The target is a response regulator receiver protein from Euryarchaeota: MLDANILIVEDEFIEAADLKKRLERLGYSVSGIVGTGEAAIQKAEELFPDLILMDIMLKGSMNGIQAADQIMEKSDIPVIYLTAYYDNDTLEKAKKTAPYGYIIKPYEDMGLRSAIEMAVYNHHNEQRLKNSAKVLKFSSEMLKEINR

The starting design was a 93-residue minibinder: DEKKRKLASLFKRLQNLFFEFAEQYYDNEDFDDFEELLDEVEKTDEIFDLFDDIMSKFYKYILKNDDDDDDDFDDFAEEIEFDLAKVEKLIRR

This is the structural model for those sequences.
């Protein structure tokens, strides 16, 4: 059972509080709640959470997709999008950021747990694959030097 | 000369098994329940740990270079073959 530390990005206060309560009931820690994409970027760098739950539809000049794109570019933190509704254009834009999942509101606790665990699992394994590939490449170069 | 060929062969097998594992990982489907997810996480971590161990053994052997003792190489090769066979079984289930 993974004990993840989660940043919530949701501009609706009641929804954010409800989500926090659900996550804590499931055994996760909530490191912060922010309501804007700009704040999400700042807090991601400050808190370095294991996972970010990001509402696609945020008020302000930066929506959740734009915020997630910047966060994943700067930091290697997996993002799961939260959405109550989406059209095809919004979904296609979200897919281009290669998120670790989507959760459609309203949530159920086991749906939240499954999505979070899958995202953390996939992110962890992707990191291990990348690191192992680097080690194999380095070792291959060393063996070529020895064998000439 | 035979040691160099065997060493290269073992490393090539390691590379091939790693690529096979990586391909399976990218082909994985969503899991239907939480217990199945937890089981796969443990299995995948075991496979990664075994790869890490094998890669570390190669690295240590290559850097040791303090002797070309035939017994030392034979022990290394036997251990690597055992570990490669184990990871192969885990990957192919």
């Amino acid at each position: 059972m993974l004990d993840a530390n989660i940043l919530i990005v949701e501009d609706e206060f009641i929804e954010a509080a409800d989500l926090k309560k659900r996550l804590e009931r499931l055994g996760y820690s909530v490191s912060g709640i922010v309501g804007t994409g700009e704040a999400a970027i700042q807090k991601a760098e400050e808190l370095f959470p294991d996972l970010i739950l990001m509402d696609i539809m945020l008020k302000g000049s930066m929506n959740g997709i734009q915020a997630a794109d910047q966060i994943m570019e700067k930091s290697d933190i997996p993002v799961i999008y939260l959405t109550a509704y989406y059209d095809n254009d919004t979904l296609e834009k979200a897919k281009k950021t290669a998120p670790y999942g989507y959760i459609i509101k309203p949530y159920e606790d086991m749906g939240l747990r499954s999505a979070i665990e899958m995202a953390v699992y996939n992110h962890h394994n992707e990191q291990r694959l990348k690191n192992s590939a680097k080690v194999l490449k380095f070792s291959s170069e060393m063996l070529k030097e020895i064998n000439r | 000369d035979e040691k160099k060929r065997k060493l290269a062969s073992l490393f090539k097998r390691l590379q091939n098994l790693f690529f096979e594992f990586a391909e399976q990982y990218y082909d994985n489907e969503d899991f239907d329940d939480f217990e199945e997810l937890l089981d796969e996480v443990e299995k995948t971590d075991e496979i990664f740990d075994l790869f890490d161990d094998i890669m570390s053994k190669f690295y240590k052997y290559i850097l040791k270079n303090d002797d070309d003792d035939d017994d030392d190489f034979d022990d290394f090769a036997e251990e690597i073959e055992f570990d490669l066979a184990k990871v192969e079984k885990l990957i192919r289930r």

The binder's first two helices lay along a helical stretch of the target, from about Arg113 to Asn147. Glu117, Met118 and Tyr121 sat toward one end, Leu129 and Leu136 in the middle, and Met142 and Leu143 toward the other end. Every structure and outcome described here was computed, and none was measured.

## Round 1: position 25

With tryptophan in place of Tyr25, in the binder's first helix, predicted binding fell. The tyrosine had hydrogen-bonded to the target's Asn122, including its backbone, and rested against Asn125 and Leu129. Tryptophan could not be placed reliably. It is bulkier and has no hydroxyl, so it may have fitted this partly polar spot poorly.

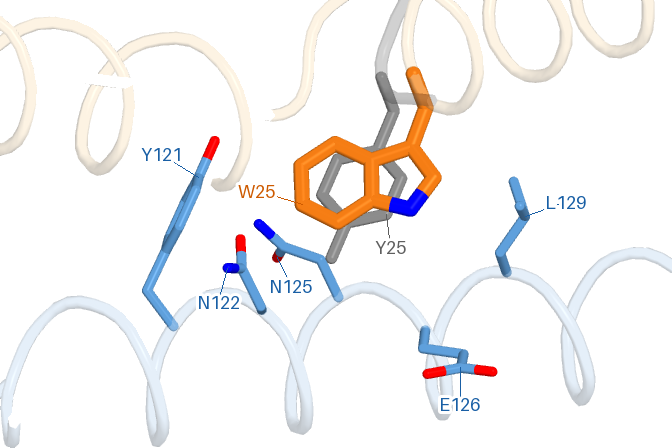
Tryptophan (orange) in place of the binder's Tyr25 (gray), with target residues in blue, including Asn122, Asn125 and Leu129. Dashes in these pictures mark polar contacts in a single prediction; the description keeps to bonds found in a majority of the models.

## Round 2: positions 34 and 55

With methionine in place of Phe34 and leucine in place of Met55, both in the second helix, predicted affinity held about steady. Position 34 traded the target's Glu117 for Ser114 while keeping Arg113. Leu55 met the same Ser132, Val135 and Leu136 as methionine had, suggesting that either hydrophobic chain could cover that patch. Neither substitution was kept.

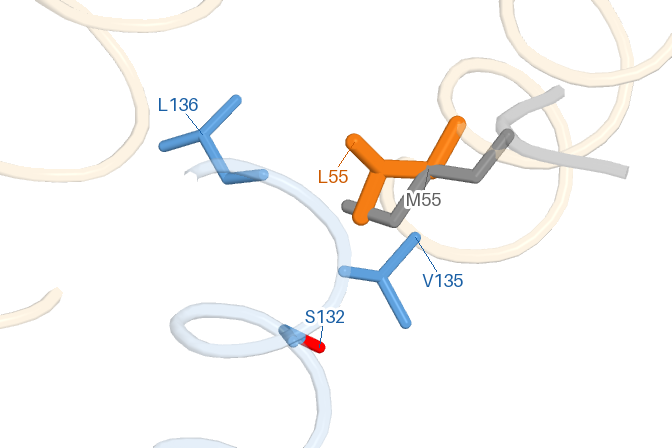
Leucine in place of Met55, beside the target's Ser132, Val135 and Leu136.

## Round 3: position 40

Carrying aspartate in place of Glu40, the binder was expected to attach more firmly, and this became the working design. Both acids only grazed the target's Tyr121 from the second helix. Nearby, some packing shifted or disappeared, and the binder's Glu29 came close to the like-charged Glu126 of the target. These contacts do not explain the gain.

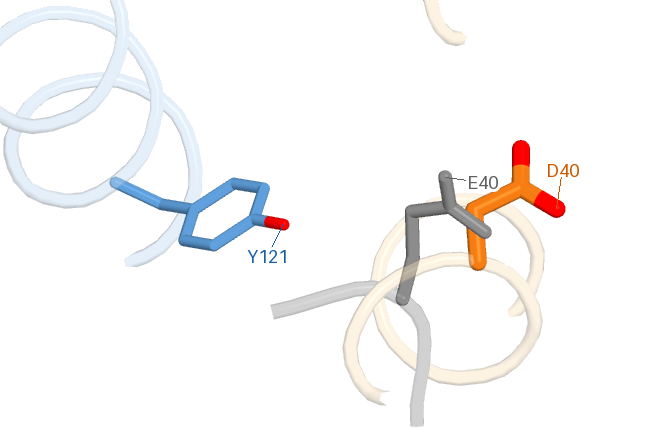
Aspartate in place of Glu40, near the target's Tyr121.

## Round 4: position 4

The form with leucine in place of Lys4 was predicted to perform worse than the working design. Near the start of the first helix, lysine had lain against the target's Asn147, whereas leucine only brushed it and Ile146. A long chain with a polar tip probably suited this edge better. New polar contacts from the binder's Asp40 and Asp45 did not compensate.

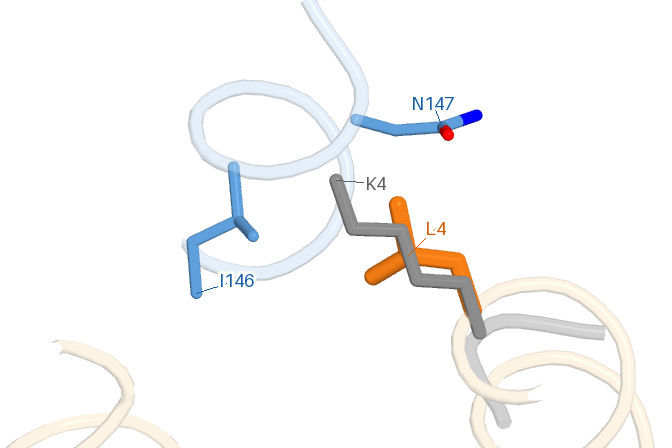
Leucine in place of Lys4, near the target's Ile146 and Asn147.

## Round 5: positions 29 and 37

With arginine in place of Glu29 and phenylalanine in place of Leu37, predicted binding rose, and both were carried forward. The loop substitution removed the negative charge near the target's Glu126, though arginine itself only skimmed Tyr121 and Asn122. In the second helix, Phe37 kept leucine's contacts with Met118 and Tyr121 and also reached Glu117. Less repulsion, broader packing or both could account for the gain.

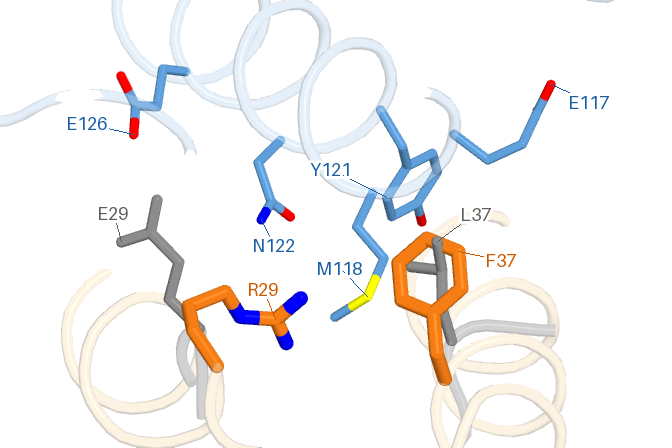
Phenylalanine in place of Leu37 and arginine in place of Glu29, with the target's Glu117, Met118, Tyr121, Asn122 and Glu126.

## Round 6: position 45

For the variant with phenylalanine in place of Asp45, computed affinity declined. The aspartate, in the second helix, had hydrogen-bonded to the target's Tyr121. The new ring lay against Tyr121 and His124 but could not make that bond, and the backbone of the binder's Val41 lost its bond to Tyr121 too. Other hydrogen bonds appeared, yet a small polar residue seemed the better match here.

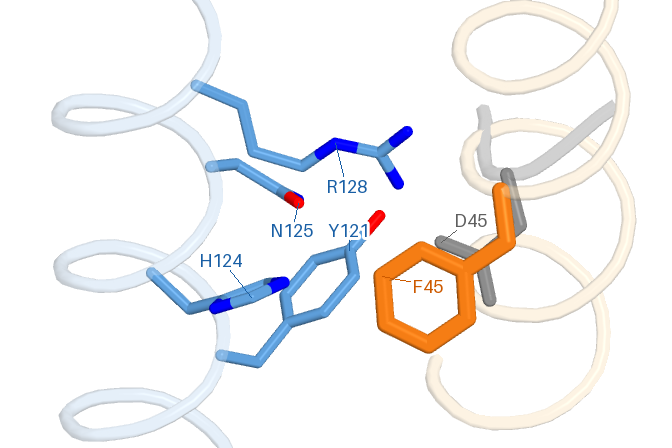
Phenylalanine in place of Asp45, beside the target's Tyr121 and His124.

## Round 7: positions 29 and 44

Carrying serine in place of Arg29 and valine in place of Thr44, the binder was predicted to attach less firmly. Serine retained only a glancing contact with the target's Asn122. Threonine had sat against Tyr121, while valine, similar in shape but lacking a hydroxyl, hardly reached it or Asn125. Looser contact around Tyr121 is a plausible cause, though either substitution could be responsible.

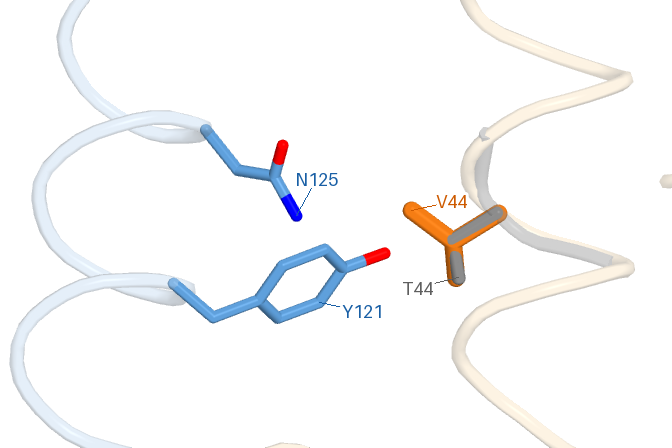
Valine in place of Thr44, near the target's Tyr121 and Asn125.

## Round 8: positions 11 and 49

The form with lysine in place of Phe11 and glutamate in place of Asp49 performed far worse in the prediction. In the first helix, Phe11 had covered the target's Leu136, Ser139, Ser140 and Leu143; in the second, Asp49 had formed a salt bridge with Arg128. No trustworthy bound structure emerged. A charge between leucines could be costly, but the longer acid may also have contributed.

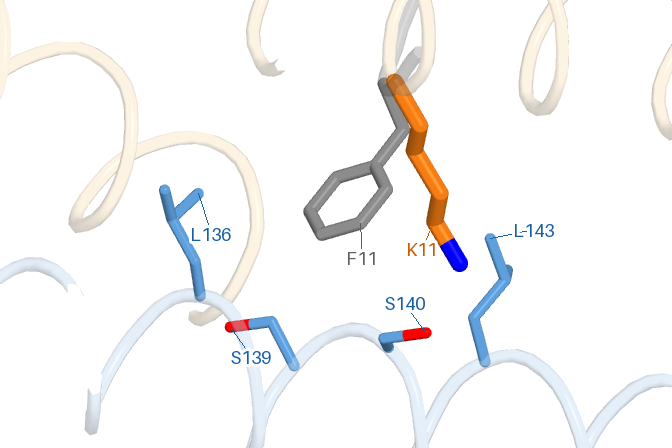
Lysine in place of Phe11, overlaid on the earlier design's pose, with the target's Leu136, Ser139, Ser140 and Leu143.

## Round 9: positions 3, 8 and 59

With arginine in place of Lys3, methionine in place of Ala8 and methionine in place of Tyr59, predicted binding stayed about level. Position 3 made no lasting contact either way, while Met8 newly reached the target's Leu143 and Asn147. Late in the second helix, Met59 kept Phe138 but exchanged Met142 for Ser139. The extra contact brought no clear benefit, and the working design stood.

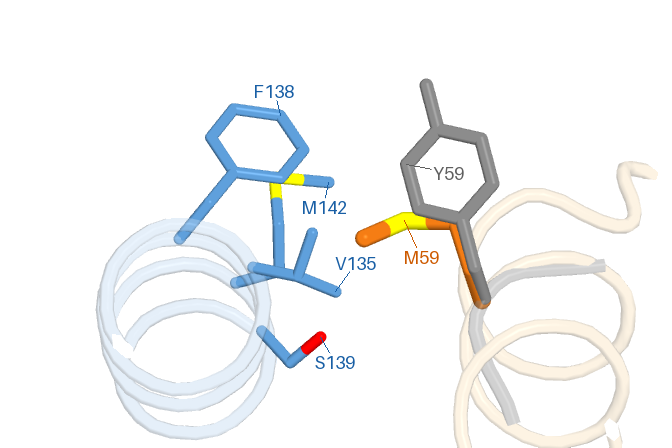
Methionine in place of Tyr59, near the target's Phe138, Ser139 and Met142.

## Round 10: positions 18, 22 and 48

For the variant with leucine in place of Phe18, valine in place of Ala22 and glutamine in place of Phe48, computed affinity dropped sharply. All three original residues had touched the target's Leu129, with Phe18 extending to Ser132, Ala133 and Leu136, and Phe48 to Asn125 and Arg128. The variant's placement was uncertain. Losing both rings probably disrupted a hydrophobic core, although crowding by valine cannot be excluded.

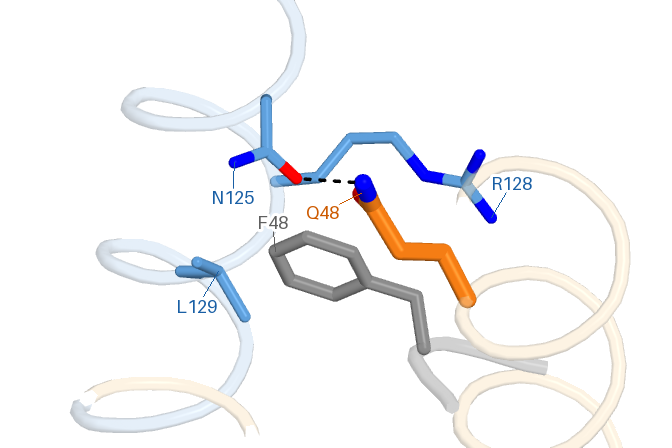
Glutamine in place of Phe48, with the target's Asn125, Arg128 and Leu129.

## Round 11: positions 11, 26 and 59

Carrying asparagine in place of Phe11, arginine in place of Tyr26 and methionine in place of Tyr59, the binder was expected to attach more firmly. All three entered the working design.

Asn11 covered less surface than phenylalanine but stayed against the target's Leu143 and hydrogen-bonded to Ser140. The binder's Gln15 also bonded to Ser140 and settled against Leu136. Arg26, in the first helix, kept tyrosine's contact with Leu129 while forming a salt bridge to Glu126. Met59 behaved as in round 9. The new polar pairings are a likely explanation, but their separate effects are unknown.

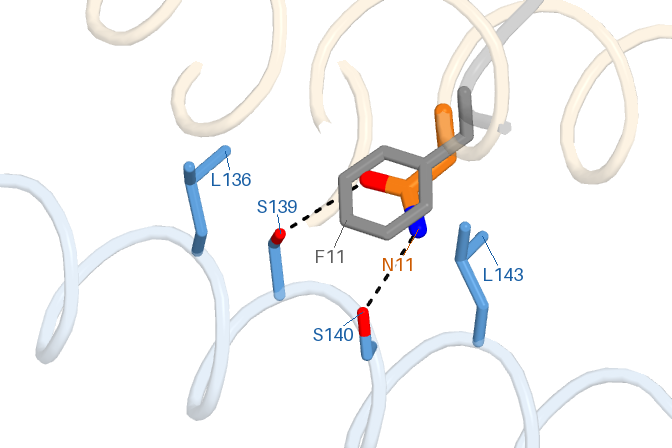
Asparagine in place of Phe11, with the target's Leu136, Ser139, Ser140 and Leu143.

## Round 12: positions 26 and 86

The form with tyrosine in place of Arg26 and arginine in place of Lys86 was predicted to perform worse than the working design. Tyrosine still touched the target's Glu126 and Leu129, but the salt bridge vanished, as did packing by the binder's Gln15 and Ala22. Position 86, in the third helix, had no persistent target contact with either residue, which points to losing Arg26 as the likelier cause.

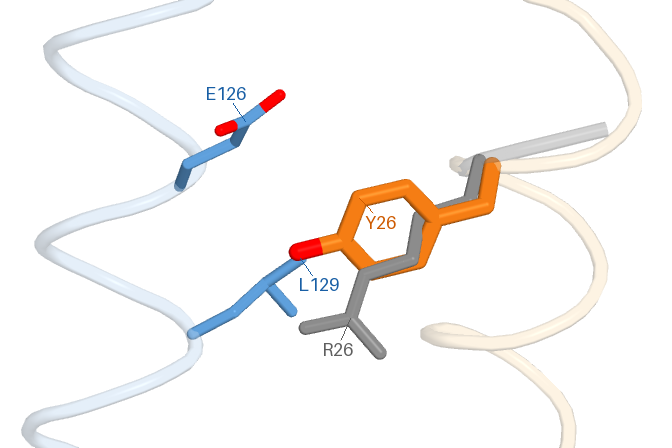
Tyrosine in place of Arg26, beside the target's Glu126 and Leu129.

## Round 13: positions 18 and 48

With methionine in place of Phe18 and leucine in place of Phe48, predicted binding fell steeply. Met18 kept the target's Ser132 and Leu136 but lost Leu129 and Ala133. Leu48 retained its neighbors and added a backbone hydrogen bond with Arg128, while the binder's Arg26 slipped off Leu129. Both replacements were hydrophobic, so the size and shape of one or both rings apparently mattered.

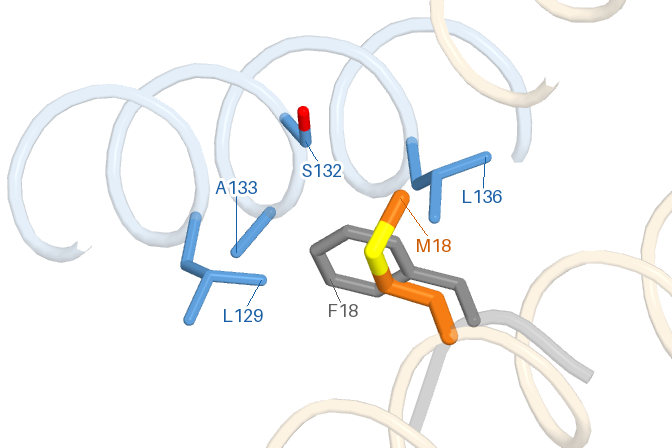
Methionine in place of Phe18, with the target's Leu129, Ser132, Ala133 and Leu136.

## Round 14: positions 11 and 59

For the variant with leucine in place of Asn11 and phenylalanine in place of Met59, computed affinity was little changed. Leucine lay against the target's Ser139 and Ser140, and the hydrogen bonds to Ser140 from positions 11 and 15 disappeared. Phe59 met Phe138 and Met142. Packing may have offset the lost bonds, which were evidently dispensable in this combination. Neither substitution was kept.

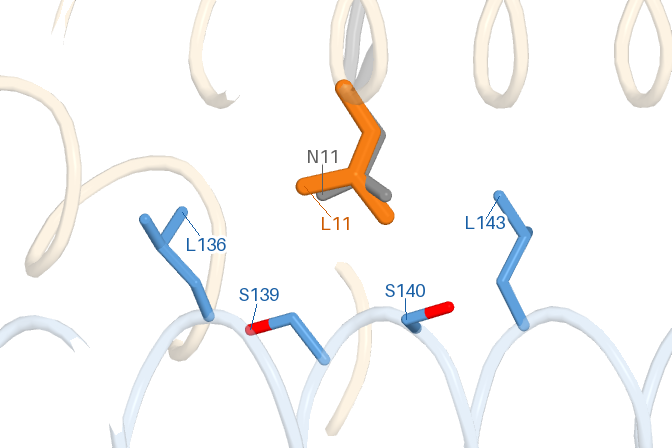
Leucine in place of Asn11, near the target's Ser139, Ser140 and Leu143.

## Round 15: position 62

Carrying threonine in place of Ile62, the binder was predicted to attach about as firmly. Isoleucine had rested on the target's Met142 and Leu143 at the far end of the second helix, and the smaller threonine scarcely reached them. That packing seemed to contribute little, and the working design was unchanged.

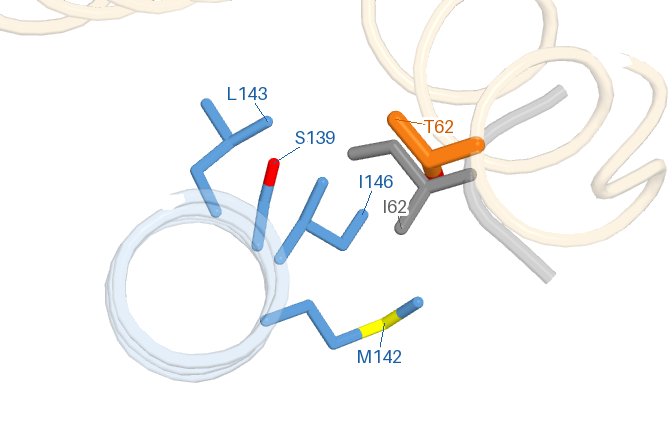
Threonine in place of Ile62, near the target's Met142 and Leu143.

## Round 16: positions 11 and 26

The form with valine in place of Asn11 and methionine in place of Arg26 performed worse in the prediction. Valine touched the target's Leu143, but the bonds to Ser140 were gone. Methionine lay against Glu126 and Leu129 without a salt bridge. Since round 14 had tolerated losing the Ser140 bonds, the missing charge is the stronger suspect, though valine may share responsibility.

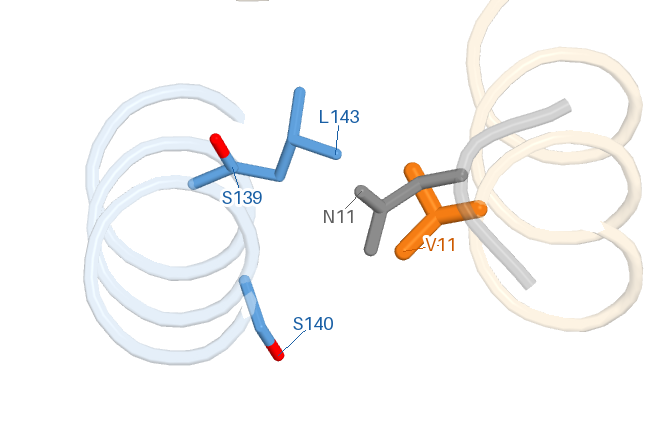
Valine in place of Asn11, near the target's Ser139, Ser140 and Leu143.

## What the target wants

The best design overall came from round 11 and carried Asn11, Arg26, Arg29, Phe37, Asp40 and Met59. It had a confidently modelled interface and was predicted to bind far better than the start.

Its sequence was: DEKKRKLASLNKRLQNLFFEFAEQYRDNRDFDDFEEFLDDVEKTDEIFDLFDDIMSKFMKYILKNDDDDDDDFDDFAEEIEFDLAKVEKLIRR

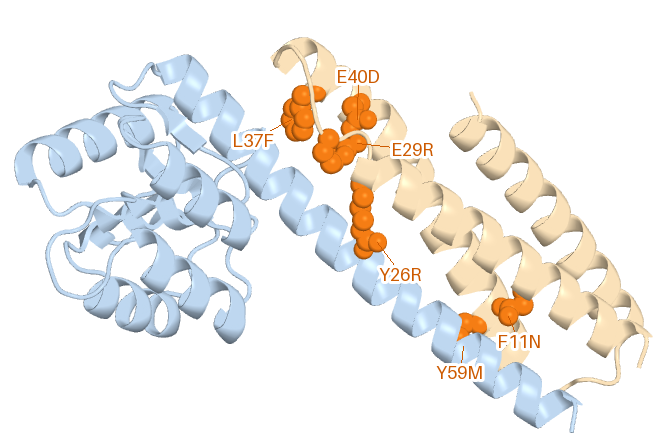
The final complex, with the target pale blue, the binder pale orange and side chains that differ from the start as orange spheres.

The predictions favor an aromatic core against the target's Leu129 and its neighbors, supplied by the binder's Phe18 and Phe48, with Tyr25 also hydrogen-bonding to Asn122. Around it, they favor complementary charges: Arg26 opposite the target's Glu126, and Asp49 and Asp52 opposite Arg128. The target's Tyr121 was best served by packing from Phe37 and Thr44 together with a hydrogen bond from Asp45. Binder positions 11, 55, 59 and 62 allowed more variety, with asparagine or leucine workable at 11.

The computed results argue against replacing both core phenylalanines, putting tryptophan at 25, or making positions 4 or 45 hydrophobic. Less certainly, because other substitutions came with them, they discourage lysine at 11, an acid at 29 and the loss of positive charge at 26.